The target, a PqqD family protein from a Dermatophilaceae bacterium: MTDPVVTATEVADALVGDDGAVVLVVSGGQHHVLRLSLLGQAIREIAATGVPMSRLTDELVGRFGGAGADPAADVVALVNQLESAGLVRVDG

The starting binder, an antibody Fv: VH: QVQLVESGGGVVQPGRSLRLSCAASGFAFSFYGMHWVRQAPGKGLEWVALIRYDGSKKYYSDSVKGRFTISRDNSKNTLYLQLKSLRPDDTAVYYCVGDGIGGALVEGFHWGQGTLVTVSS VL: DIQMTQSPSSLSASIGDRVTITCRASRHISSRLNWYQHKPGRAPKLLIYEASSLQAGVPSRFSGSGSGTDFTFTISSLQPEDFATYYCQQDYDLPLAFGGGTKVDIK

This is the structural model for those sequences.
């Protein structure tokens, strides 16, 4: 029974645009420039100060409309992608 | 699976109009920005336009600004390009292109098969 | 706007040859560069994303390298099905920009 909290990490630099964002991430002494999709940027914005995964899912469905057969699983996959890249932290 | 299927191309005279459509399936269309990209015969690929996932912002290359209008209907999973005041140098295959489909990070783009627009007298 | 200069514009090579194509960006784009294969009558096919990452299902004879402004695409051993035009494309900033393409003909 878990509802982990997703929190956007600090990035070294960001250029936020209308089609997503370009972010500079420093990991292990290396610099990575990543491009967030519109959905990836929306996740980080909603999670700026922390958001439970269930509420993140509700917010994304509300903003973007339709989703696949399992929106909760889809959002977990997106969050895992961001977490692996060091762009969010998941606590819970 | 992700599919993008363009339609509406054809042969038209200069100065006329066409409307291109792109039917999207296999993904949550309303989550993603969409582009049009074209290729004139014997030429390279040229970006034409972008529309935000919700339609709130639209961007155009200088070559089409003021003549083309990109739009979308998220309830029908359809992207559109309205081509007005067509010129012979608008002759091209027009591709519907999905921006970052299926992910939170952009790891490439999904392309349709294209639709041919020929502008000649 | 970012401009992509791709070279050569065409080349001829024999089956089994190593083919190298270069792409230069007018500004620093980190690793935000994709490589596509395009055959007449088909959609462009993504081969390499983020400069060096091989797309799933793409044969390992295709590779990419580079960062910043200078990028290289390589076919290690040219096969008959590799006859196509290849494009680089940056996705660092708008507008998206493509290289002029490299037509690969089999000698």
């Amino acid at each position: 029974m878990t509802d982990p909290v997703v929190t956007a990490t600090e990035v070294a630099d960001a250029l936020v645009g209308d089609d997503g964002a370009v972010v500079l991430v420093v990991s292990g002494g290396q610099h990575h420039v990543l491009r967030l999709s519109l959905l990836g940027q929306a996740i980080r914005e909603i999670a700026a100060t922390g958001v439970p995964m269930s509420r993140l899912t509700d917010e994304l469905v509300g903003r973007f409309g339709g989703a696949g057969a399992d929106p909760a699983a889809d959002v977990v996959a997106l969050v895992n992608q961001l977490e692996s890249a060091g762009l969010v932290r998941v606590d819970g | 699976q992700v599919q993008l299927v363009e339609s509406g191309g054809g042969v038209v005279q200069p100065g006329r109009s066409l409307r291109l459509s792109c039917a999207a399936s296999g993904f949550a269309f309303s989550f993603y920005g969409m582009h049009w990209v074209r290729q004139a015969p014997g030429k390279g690929l040229e970006w034409v336009a972008l529309i935000r996932y919700d339609g709130s912002k639209k961007y155009y290359s200088d070559s089409v600004k003021g003549r083309f209008t990109i739009s979308r209907d998220n309830s029908k999973n359809t992207l559109y390009l309205q081509l007005k005041s067509l010129r012979p140098d608008d002759t091209a295959v027009y591709y519907c292109v999905g921006d970052g489909i299926g992910g939170a990070l952009v790891e490439g783009f999904h392309w349709g098969q294209g639709t041919l627009v020929t502008v000649s007298s | 706007d970012i401009q992509m200069t791709q070279s050569p514009s065409s080349l001829s090579a024999s089956i089994g040859d190593r083919v190298t194509i270069t792409c230069r960006a007018s500004r620093h784009i980190s690793s935000r560069l994709n490589w596509y294969q395009h055959k007449p009558g088909r959609a462009p096919k993504l081969l390499i994303y983020e400069a060096s990452s091989l797309q799933a299902g793409v044969p390992s004879r295709f590779s990419g390298s580079g960062s910043g402004t200078d990028f290289t695409f390589t076919i290690s051993s040219l096969q008959p099905e590799d006859f196509a035009t290849y494009y680089c494309q940056q996705d660092y900033d708008l507008p998206l920009a493509f290289g002029g393409g490299t037509k690969v003909d089999i000698k």

The site on the target includes a strand (Leu34 to Leu36) followed by Ser37, helices bearing nonpolar Leu39, Leu60, Phe64, Leu78 and Leu82 and polar Asp74 and Gln81, and a glycine-rich loop (Gly65 to Ala69). Binder residues are marked heavy or light, and numbering runs sequentially along each chain. All structures and outcomes here are computed predictions, unverified by measurement.

## Variant 1

The starting binder has no reliable pose, so its contacts are unknown. Does combining heavy p.Ile101Lys, p.Gly103Ser and p.Leu105Val in CDR-H3 sacrifice binding strength?

Result: No, predicted strength improves, and this becomes the running best. The backbones of heavy Ser103 and Val105 hydrogen-bond to target Ser37 and Gln81 respectively. The valine also rests against that glutamine, while heavy Lys101 grazes target Ser37. Together the swaps may shape the loop to present its backbone.

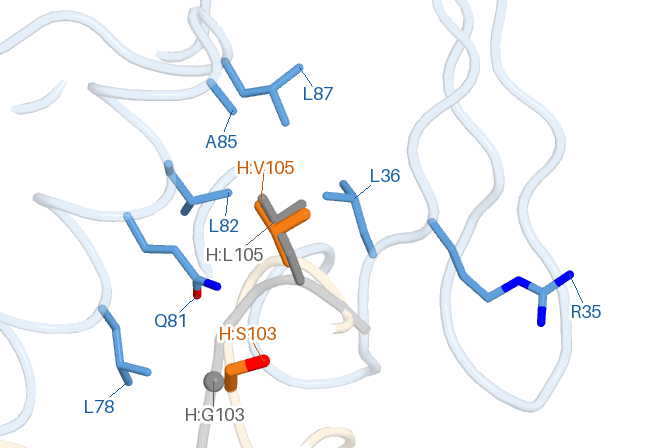
Heavy p.Leu105Val and p.Gly103Ser, with old side chains gray, new ones orange, and target residues including Leu36 and Gln81 blue. Each close-up shows one of several predicted models, with close polar atoms joined by dashes; the discussion ignores those that don't recur across predictions.

## Variant 2

Heavy Ser30 in CDR-H1 hydrogen-bonds to target Gly66 and Asp74, and heavy Val106 in CDR-H3 pairs backbones with target Arg35. Do heavy p.Ser30Trp and p.Val106Tyr reduce affinity?

Result: Yes, they reduce predicted affinity and are dropped. No reliable pose emerges, perhaps because large rings crowd a close approach to the target's backbone.

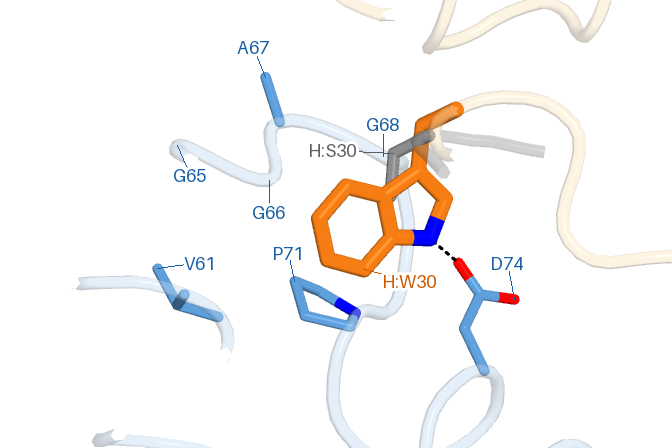
Heavy p.Ser30Trp with target Gly65, Gly66 and Asp74.

## Variant 3

In CDR-H1, heavy Ala28 touches target Asp74 and Leu78, while heavy Gly33 has no lasting contact. Heavy Tyr53 in CDR-H2 touches and hydrogen-bonds to target Phe64. What would you expect heavy p.Ala28Tyr, p.Gly33Glu and p.Tyr53Arg to do to binding?

Result: Strengthen it, the prediction says, and all three are kept. Heavy Tyr28 lies against target Leu39, Gly66 and Leu78, whereas heavy Glu33 and Arg53 make no stable contact. Covering leucines with a ring may outweigh the losses, which include the old tyrosine's contacts and heavy Ser30's bond to target Asp74.

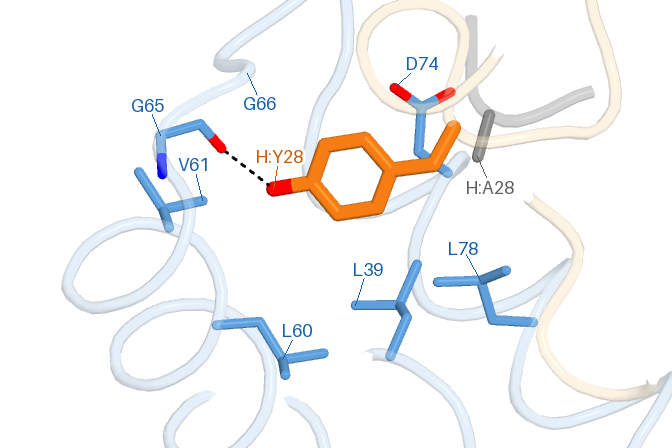
Heavy p.Ala28Tyr with target Leu39, Gly66 and Leu78.

## Variant 4

Heavy Tyr28 touches target Leu39, Gly66 and Leu78, and nearby heavy Phe31 touches target Leu39 and Phe64. Weaker or stronger: the binder with heavy p.Tyr28Phe and p.Phe31Tyr?

Result: Weaker, as modelled, so neither stays. Heavy Phe28 reaches further nonpolar residues, including target Leu60, Val61 and Val75, while heavy Tyr31 trades target Leu39 for Leu38. Which ring carries the hydroxyl seems to matter, though these contacts do not explain the decline.

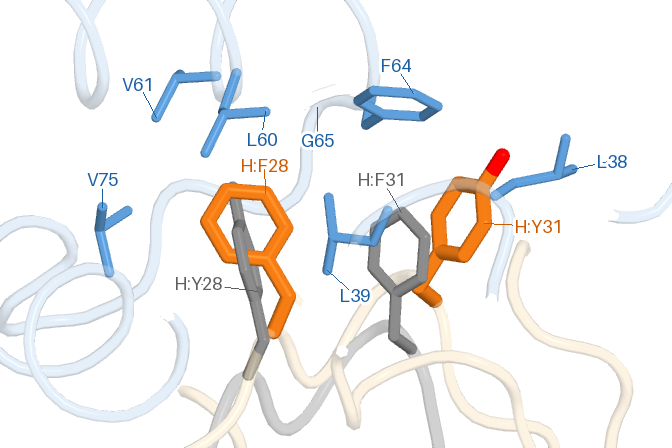
Heavy p.Tyr28Phe and p.Phe31Tyr with target Leu38, Leu39, Leu60 and Phe64.

## Variant 5

Heavy Tyr28 and Phe31 share target Leu39, and heavy Val105 contacts target Gln81. If built, would a variant with heavy p.Tyr28His, p.Phe31Lys and p.Val105Thr beat the running best?

Result: Probably not; it is predicted to fall far short, with no dependable pose. All three side chains become more polar, which plausibly suits this leucine-rich surface poorly.

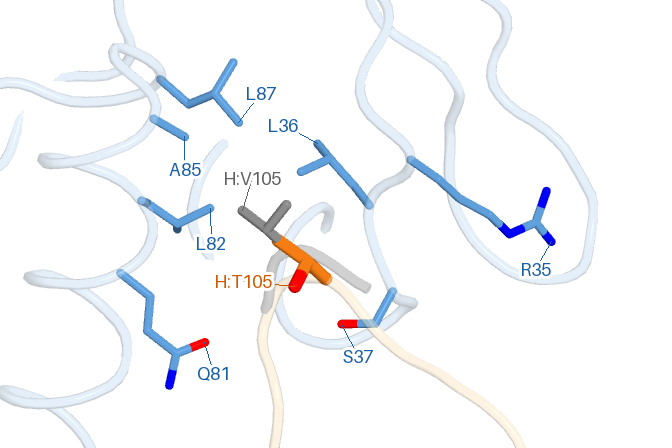
Heavy p.Val105Thr with target Gln81, Leu82 and Leu87.

## Variant 6

Again heavy Tyr28 and Phe31 start against target Leu39, and heavy Val105 against target Gln81. Do heavy p.Tyr28Leu, p.Phe31Tyr and p.Val105Ile help or hurt?

Result: They hurt predicted binding badly. Heavy Ile105 adds target Leu82 and Leu87, but heavy Leu28 loses target Gly66. Heavy Tyr31 leaves target Leu39 and hydrogen-bonds to the Phe64 backbone. Reduced aromatic packing in CDR-H1 may cost more than the new contacts return.

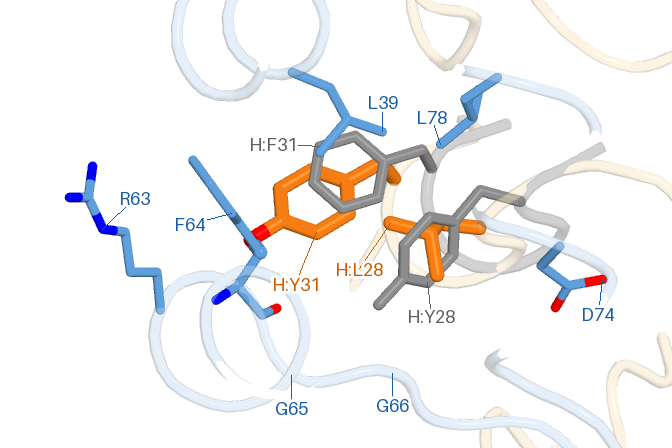
Heavy p.Tyr28Leu and p.Phe31Tyr with target Leu39, Phe64 and Leu78.

## Variant 7

Heavy Gly26 in CDR-H1 brushes target Ala77, and heavy Ser103 bonds through its backbone to target Ser37. Do heavy p.Gly26Ala and p.Ser103Ile sacrifice binding strength?

Result: Yes, a great deal of predicted strength is sacrificed, and the binder cannot be placed reliably. Either loop may need a small or flexible residue here to keep its shape.

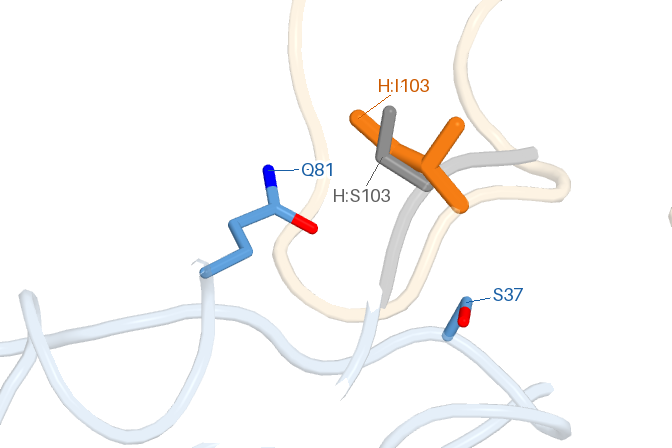
Heavy p.Ser103Ile with target Ser37 and Gln81.

## Variant 8

Heavy Val105 meets target Gln81, while heavy Val106 lies along target Arg35 to Ser37. Do heavy p.Val105Gln and p.Val106Trp reduce affinity?

Result: Yes, computed affinity drops sharply, leaving no trustworthy pose. Valine favors an extended backbone, so the swaps may disrupt pairing with the target strand. That would also fit variant 2, though neither variant isolates heavy position 106.

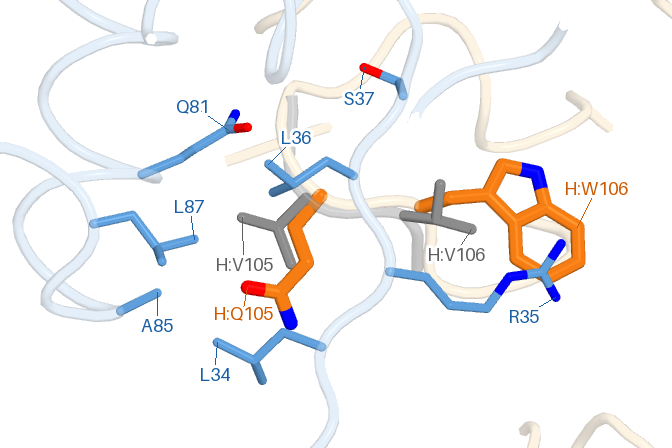
Heavy p.Val105Gln and p.Val106Trp with target Arg35, Ser37 and Gln81.

## Variant 9

Heavy Arg52 in CDR-H2 has no persistent contact, and heavy Glu107 in CDR-H3 hydrogen-bonds to target Gln81. What, if anything, would you expect heavy p.Arg52Ser and p.Glu107Asp to do to binding?

Result: They are predicted to strengthen it, and both carry forward. Heavy Ser52 still does not engage the target, and the shorter heavy Asp107 only skims target Gln81, so their contacts do not explain the gain. In this new running best, heavy Tyr28 hydrogen-bonds to the target's Gly65 backbone.

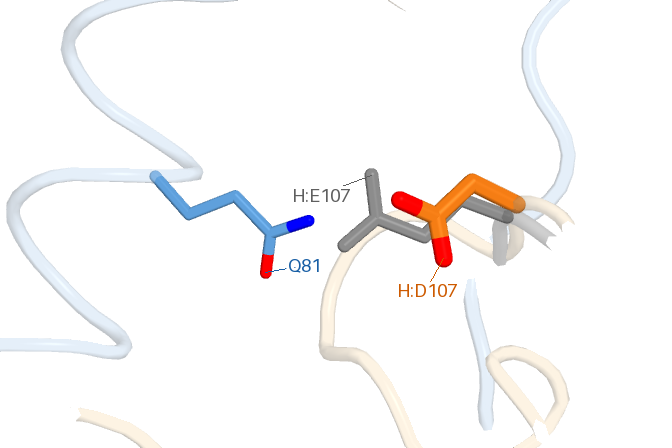
Heavy p.Glu107Asp with target Gln81.

## Variant 10

Heavy Phe31 covers target Leu39 and Phe64, heavy Gly102 grazes target Ser37 and Leu39, and heavy Ser103 bonds to target Ser37. Weaker or stronger: the binder with heavy p.Phe31Tyr, p.Gly102Leu and p.Ser103Gly?

Result: Much weaker, by prediction. Heavy Gly103 keeps the backbone bond, and heavy Leu102 just reaches target Leu78. The cost may lie in CDR-H1, where heavy Tyr31 loses target Leu39 and heavy Tyr28 loses its bond to target Gly65.

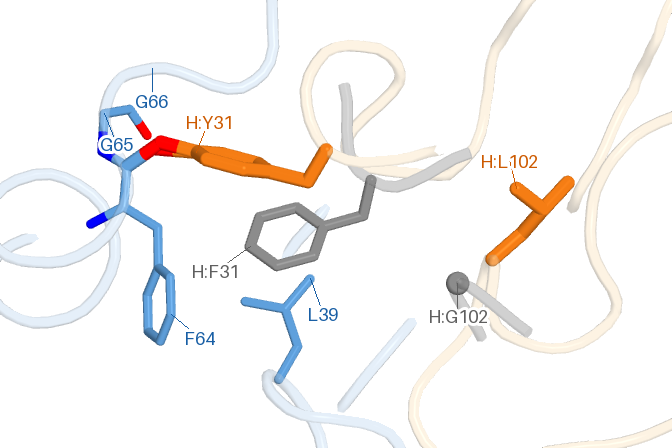
Heavy p.Phe31Tyr and p.Gly102Leu with target Leu39, Phe64 and Gly65.

## Variant 11

Heavy Phe27 and Lys101 lightly touch target Asp74 and Ser37 respectively. Would a variant built with heavy p.Phe27Arg and p.Lys101Gln beat the running best?

Result: Probably not; its modelled binding falls far short. Both contacts stay marginal, and heavy Arg27 forms no salt bridge with target Asp74. Heavy Tyr28 loses its bond to target Gly65, suggesting an indirect effect on how CDR-H1 sits.

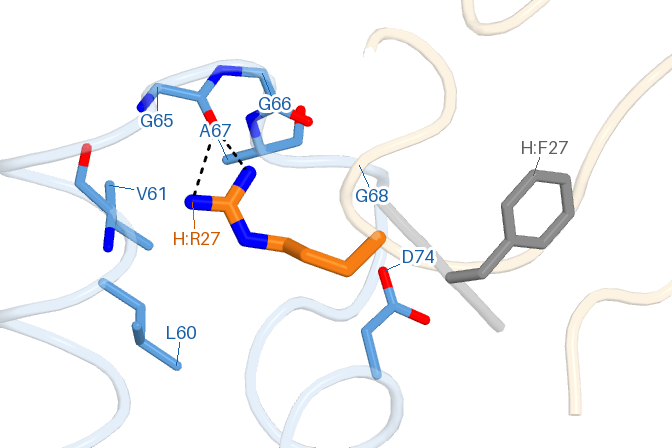
Heavy p.Phe27Arg with target Gly65 and Asp74, the old binder laid onto the new pose.

## Variant 12

Heavy Phe27 skims target Asp74, heavy Ser30 bonds to the target's Gly66 backbone, and heavy Phe31 covers target Leu39 and Phe64. Do heavy p.Phe27Gly, p.Ser30Ile and p.Phe31Pro help or hurt?

Result: They hurt computed binding. Heavy Ile30 picks up target Leu39, but heavy Gly27 makes only glancing contacts and heavy Pro31 none that last. Heavy Tyr28 loses target Leu78 and its bond to target Gly65. Glycine and proline may reshape the loop while stripping it of two rings.

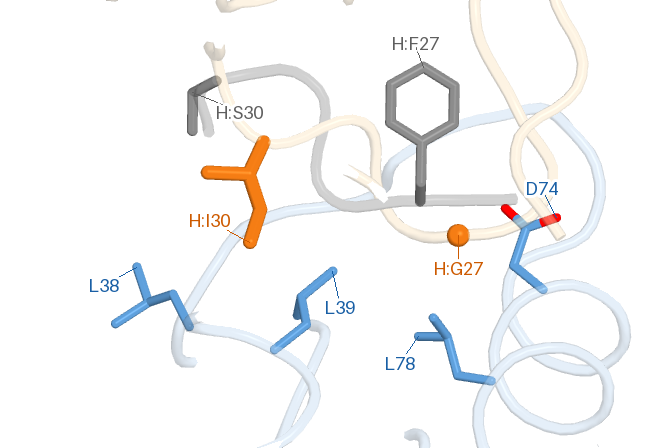
Heavy p.Ser30Ile and p.Phe27Gly with target Leu39, Asp74 and Leu78, the old binder overlaid on the new pose.

## Variant 13

Heavy Phe27 brushes target Asp74, while heavy Tyr28 touches target Leu39, Ala67 and Leu78 and bonds to Gly65. Do heavy p.Phe27Leu and p.Tyr28Asn sacrifice binding strength?

Result: Yes, the predicted loss is large. Heavy Leu27 has no stable contact. Heavy Asn28 lies against target Asp74, Ala77 and Leu78 and hydrogen-bonds to Gln81, but seems too short and polar to bridge the target's Leu39 and glycine-rich loop.

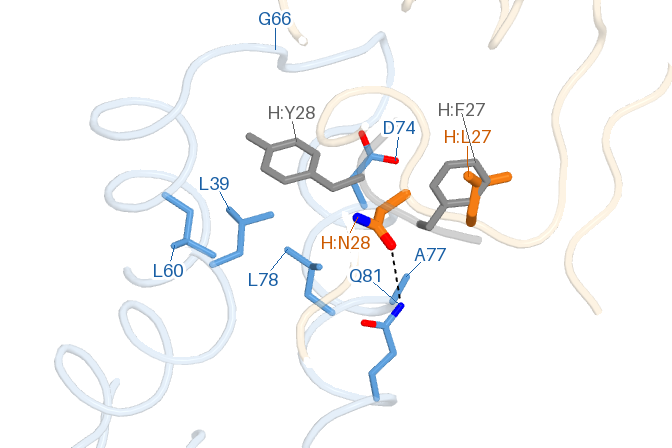
Heavy p.Tyr28Asn and p.Phe27Leu with target Leu39, Asp74 and Gln81.

## Variant 14

Heavy Tyr28 and Ser30 bond to the target's glycine-rich loop, and heavy Phe31 rests on target Leu39 and Phe64. Do heavy p.Tyr28His, p.Ser30Thr and p.Phe31Leu reduce affinity?

Result: Yes, modelled affinity falls greatly. The binder shifts, putting heavy His28 on target Ala77 and heavy Leu31 on target Leu78, with heavy Thr30 hardly engaged. The original aromatic pair probably helps hold CDR-H1 over target Leu39.

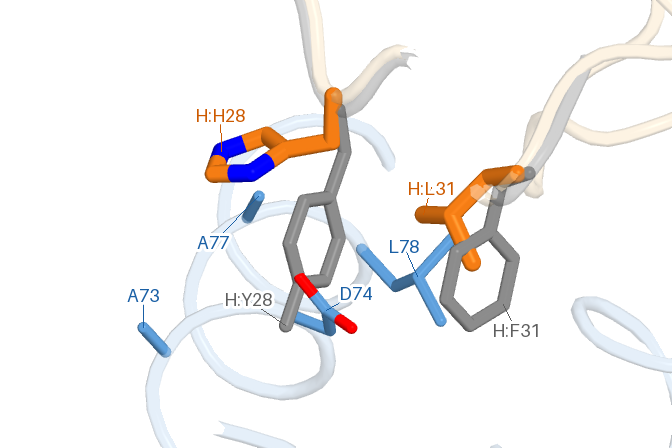
Heavy p.Tyr28His and p.Phe31Leu with target Ala77 and Leu78, the old binder superimposed on the new pose.

## Variant 15

Heavy Ser30 bonds to target Gly66, and heavy Phe31 contacts target Leu39 and Phe64. What would you expect heavy p.Ser30Tyr and p.Phe31Ile to do to binding?

Result: Weaken it greatly, according to the prediction. Heavy Ile31 keeps both partners, and heavy Tyr30 trades the hydrogen bond for packing against target Phe64 and Gly66. Its bulk may displace heavy Tyr28, which loses its bond to target Gly65.

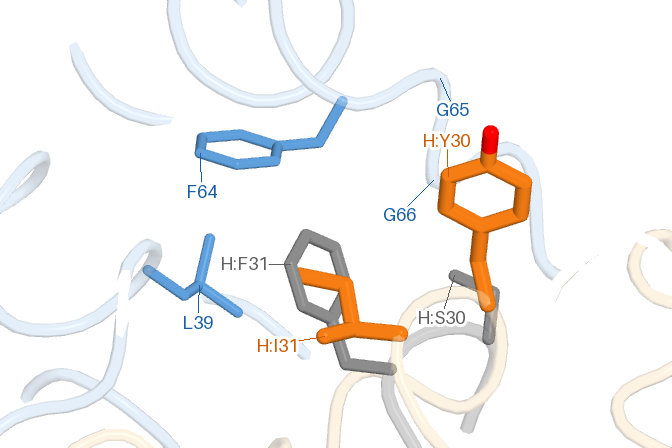
Heavy p.Ser30Tyr and p.Phe31Ile with target Leu39, Phe64 and Gly66.

## Variant 16

Heavy Phe27 scarcely meets target Asp74, and heavy Ser30 bonds to target Gly66. Weaker or stronger: the binder with heavy p.Phe27Ser and p.Ser30Ala?

Result: Stronger, as computed, and both swaps are kept. The new residues touch the target only lightly, but heavy Tyr28 gains target Leu60, and heavy framework Asn74 gains target Gly66. Smaller neighbors may let the tyrosine settle deeper, outweighing the lost serine bond and the bonds that heavy Ala104 and Val105 no longer make to target Gln81.

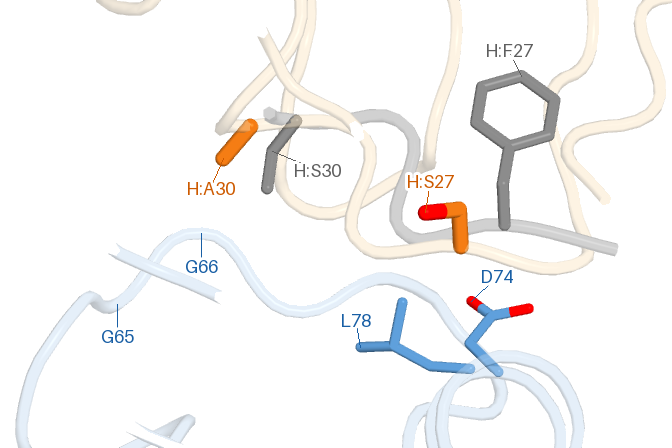
Heavy p.Ser30Ala and p.Phe27Ser with target Gly65, Gly66, Asp74 and Leu78.

## Variant 17

Heavy Ser27 grazes target Asp74 and Leu78, heavy Phe31 covers target Leu39 and Phe64, and heavy Ser103 bonds to target Ser37. If built, would a variant with heavy p.Ser27Asn, p.Phe31Tyr and p.Ser103Leu beat the running best?

Result: Probably not; it is expected to bind far more weakly. The pose changes: heavy Asn27 disengages, heavy Tyr31 moves to target Ala67, Asp74 and Leu78, and heavy Tyr28 loses target Leu39 and its bond to Leu60. Heavy Leu103, Ala104 and Val105 gain contacts with target Gln81, apparently too little to offset the displaced CDR-H1.

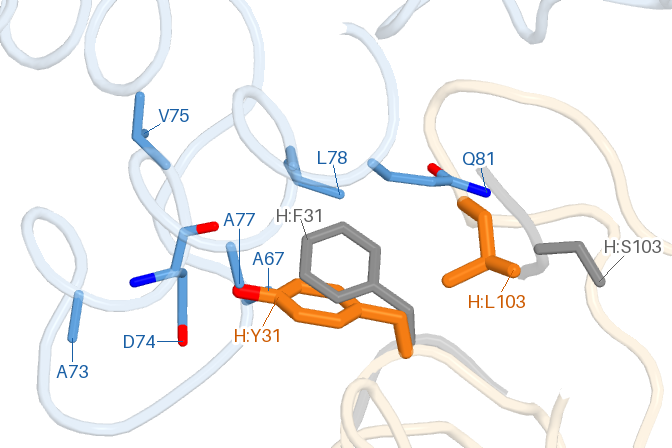
Heavy p.Phe31Tyr and p.Ser103Leu with target Asp74, Leu78 and Gln81, the old binder laid onto the new pose.

## What does this target want?

The overall best is variant 16, which also carries the swaps of variants 1, 3 and 9 and is predicted to bind far better than the start.

Its sequence: VH: QVQLVESGGGVVQPGRSLRLSCAASGSYFAFYEMHWVRQAPGKGLEWVALISRDGSKKYYSDSVKGRFTISRDNSKNTLYLQLKSLRPDDTAVYYCVGDGKGSAVVDGFHWGQGTLVTVSS VL: DIQMTQSPSSLSASIGDRVTITCRASRHISSRLNWYQHKPGRAPKLLIYEASSLQAGVPSRFSGSGSGTDFTFTISSLQPEDFATYYCQQDYDLPLAFGGGTKVDIK

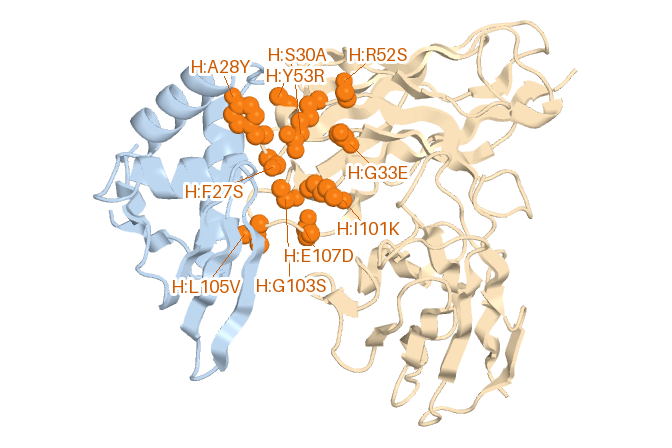
The whole final complex, target pale blue and binder pale orange, with side chains that differ from the start as orange spheres.

The predictions favor an aromatic pair in CDR-H1. Heavy Tyr28 packs against target Leu39, Leu60, Phe64 and Gly65 and hydrogen-bonds to the backbones of Leu60 and Gly65, suiting a spot that is both greasy and lined with polar backbone. Heavy Phe31 covers target Leu39 and Phe64. Small residues at heavy positions 27 and 30, favored as a pair, appear to give the tyrosine room.

In CDR-H3, they favor compact side chains at heavy positions 103 to 106. Heavy Ser103 and Ala104 bond through their backbones to target Ser37, heavy Val105 touches target Leu34, and heavy Val106 pairs with target Arg35. Around these, heavy Gly26 and framework Asn77 bond to target Asp74, heavy Asn74 and Asn77 meet the glycine-rich loop, and light Glu50 forms a salt bridge with target Arg35. The two asparagines and the glutamate are never varied.

The predictions disfavor replacing either aromatic, even with tyrosine at heavy position 31, which loses target Leu39 each time. They also disfavor bulk at heavy positions 30, 103 and 106, and extra contacts that come with unseating heavy Tyr28. Because every variant combines swaps, these preferences for single positions remain inferences.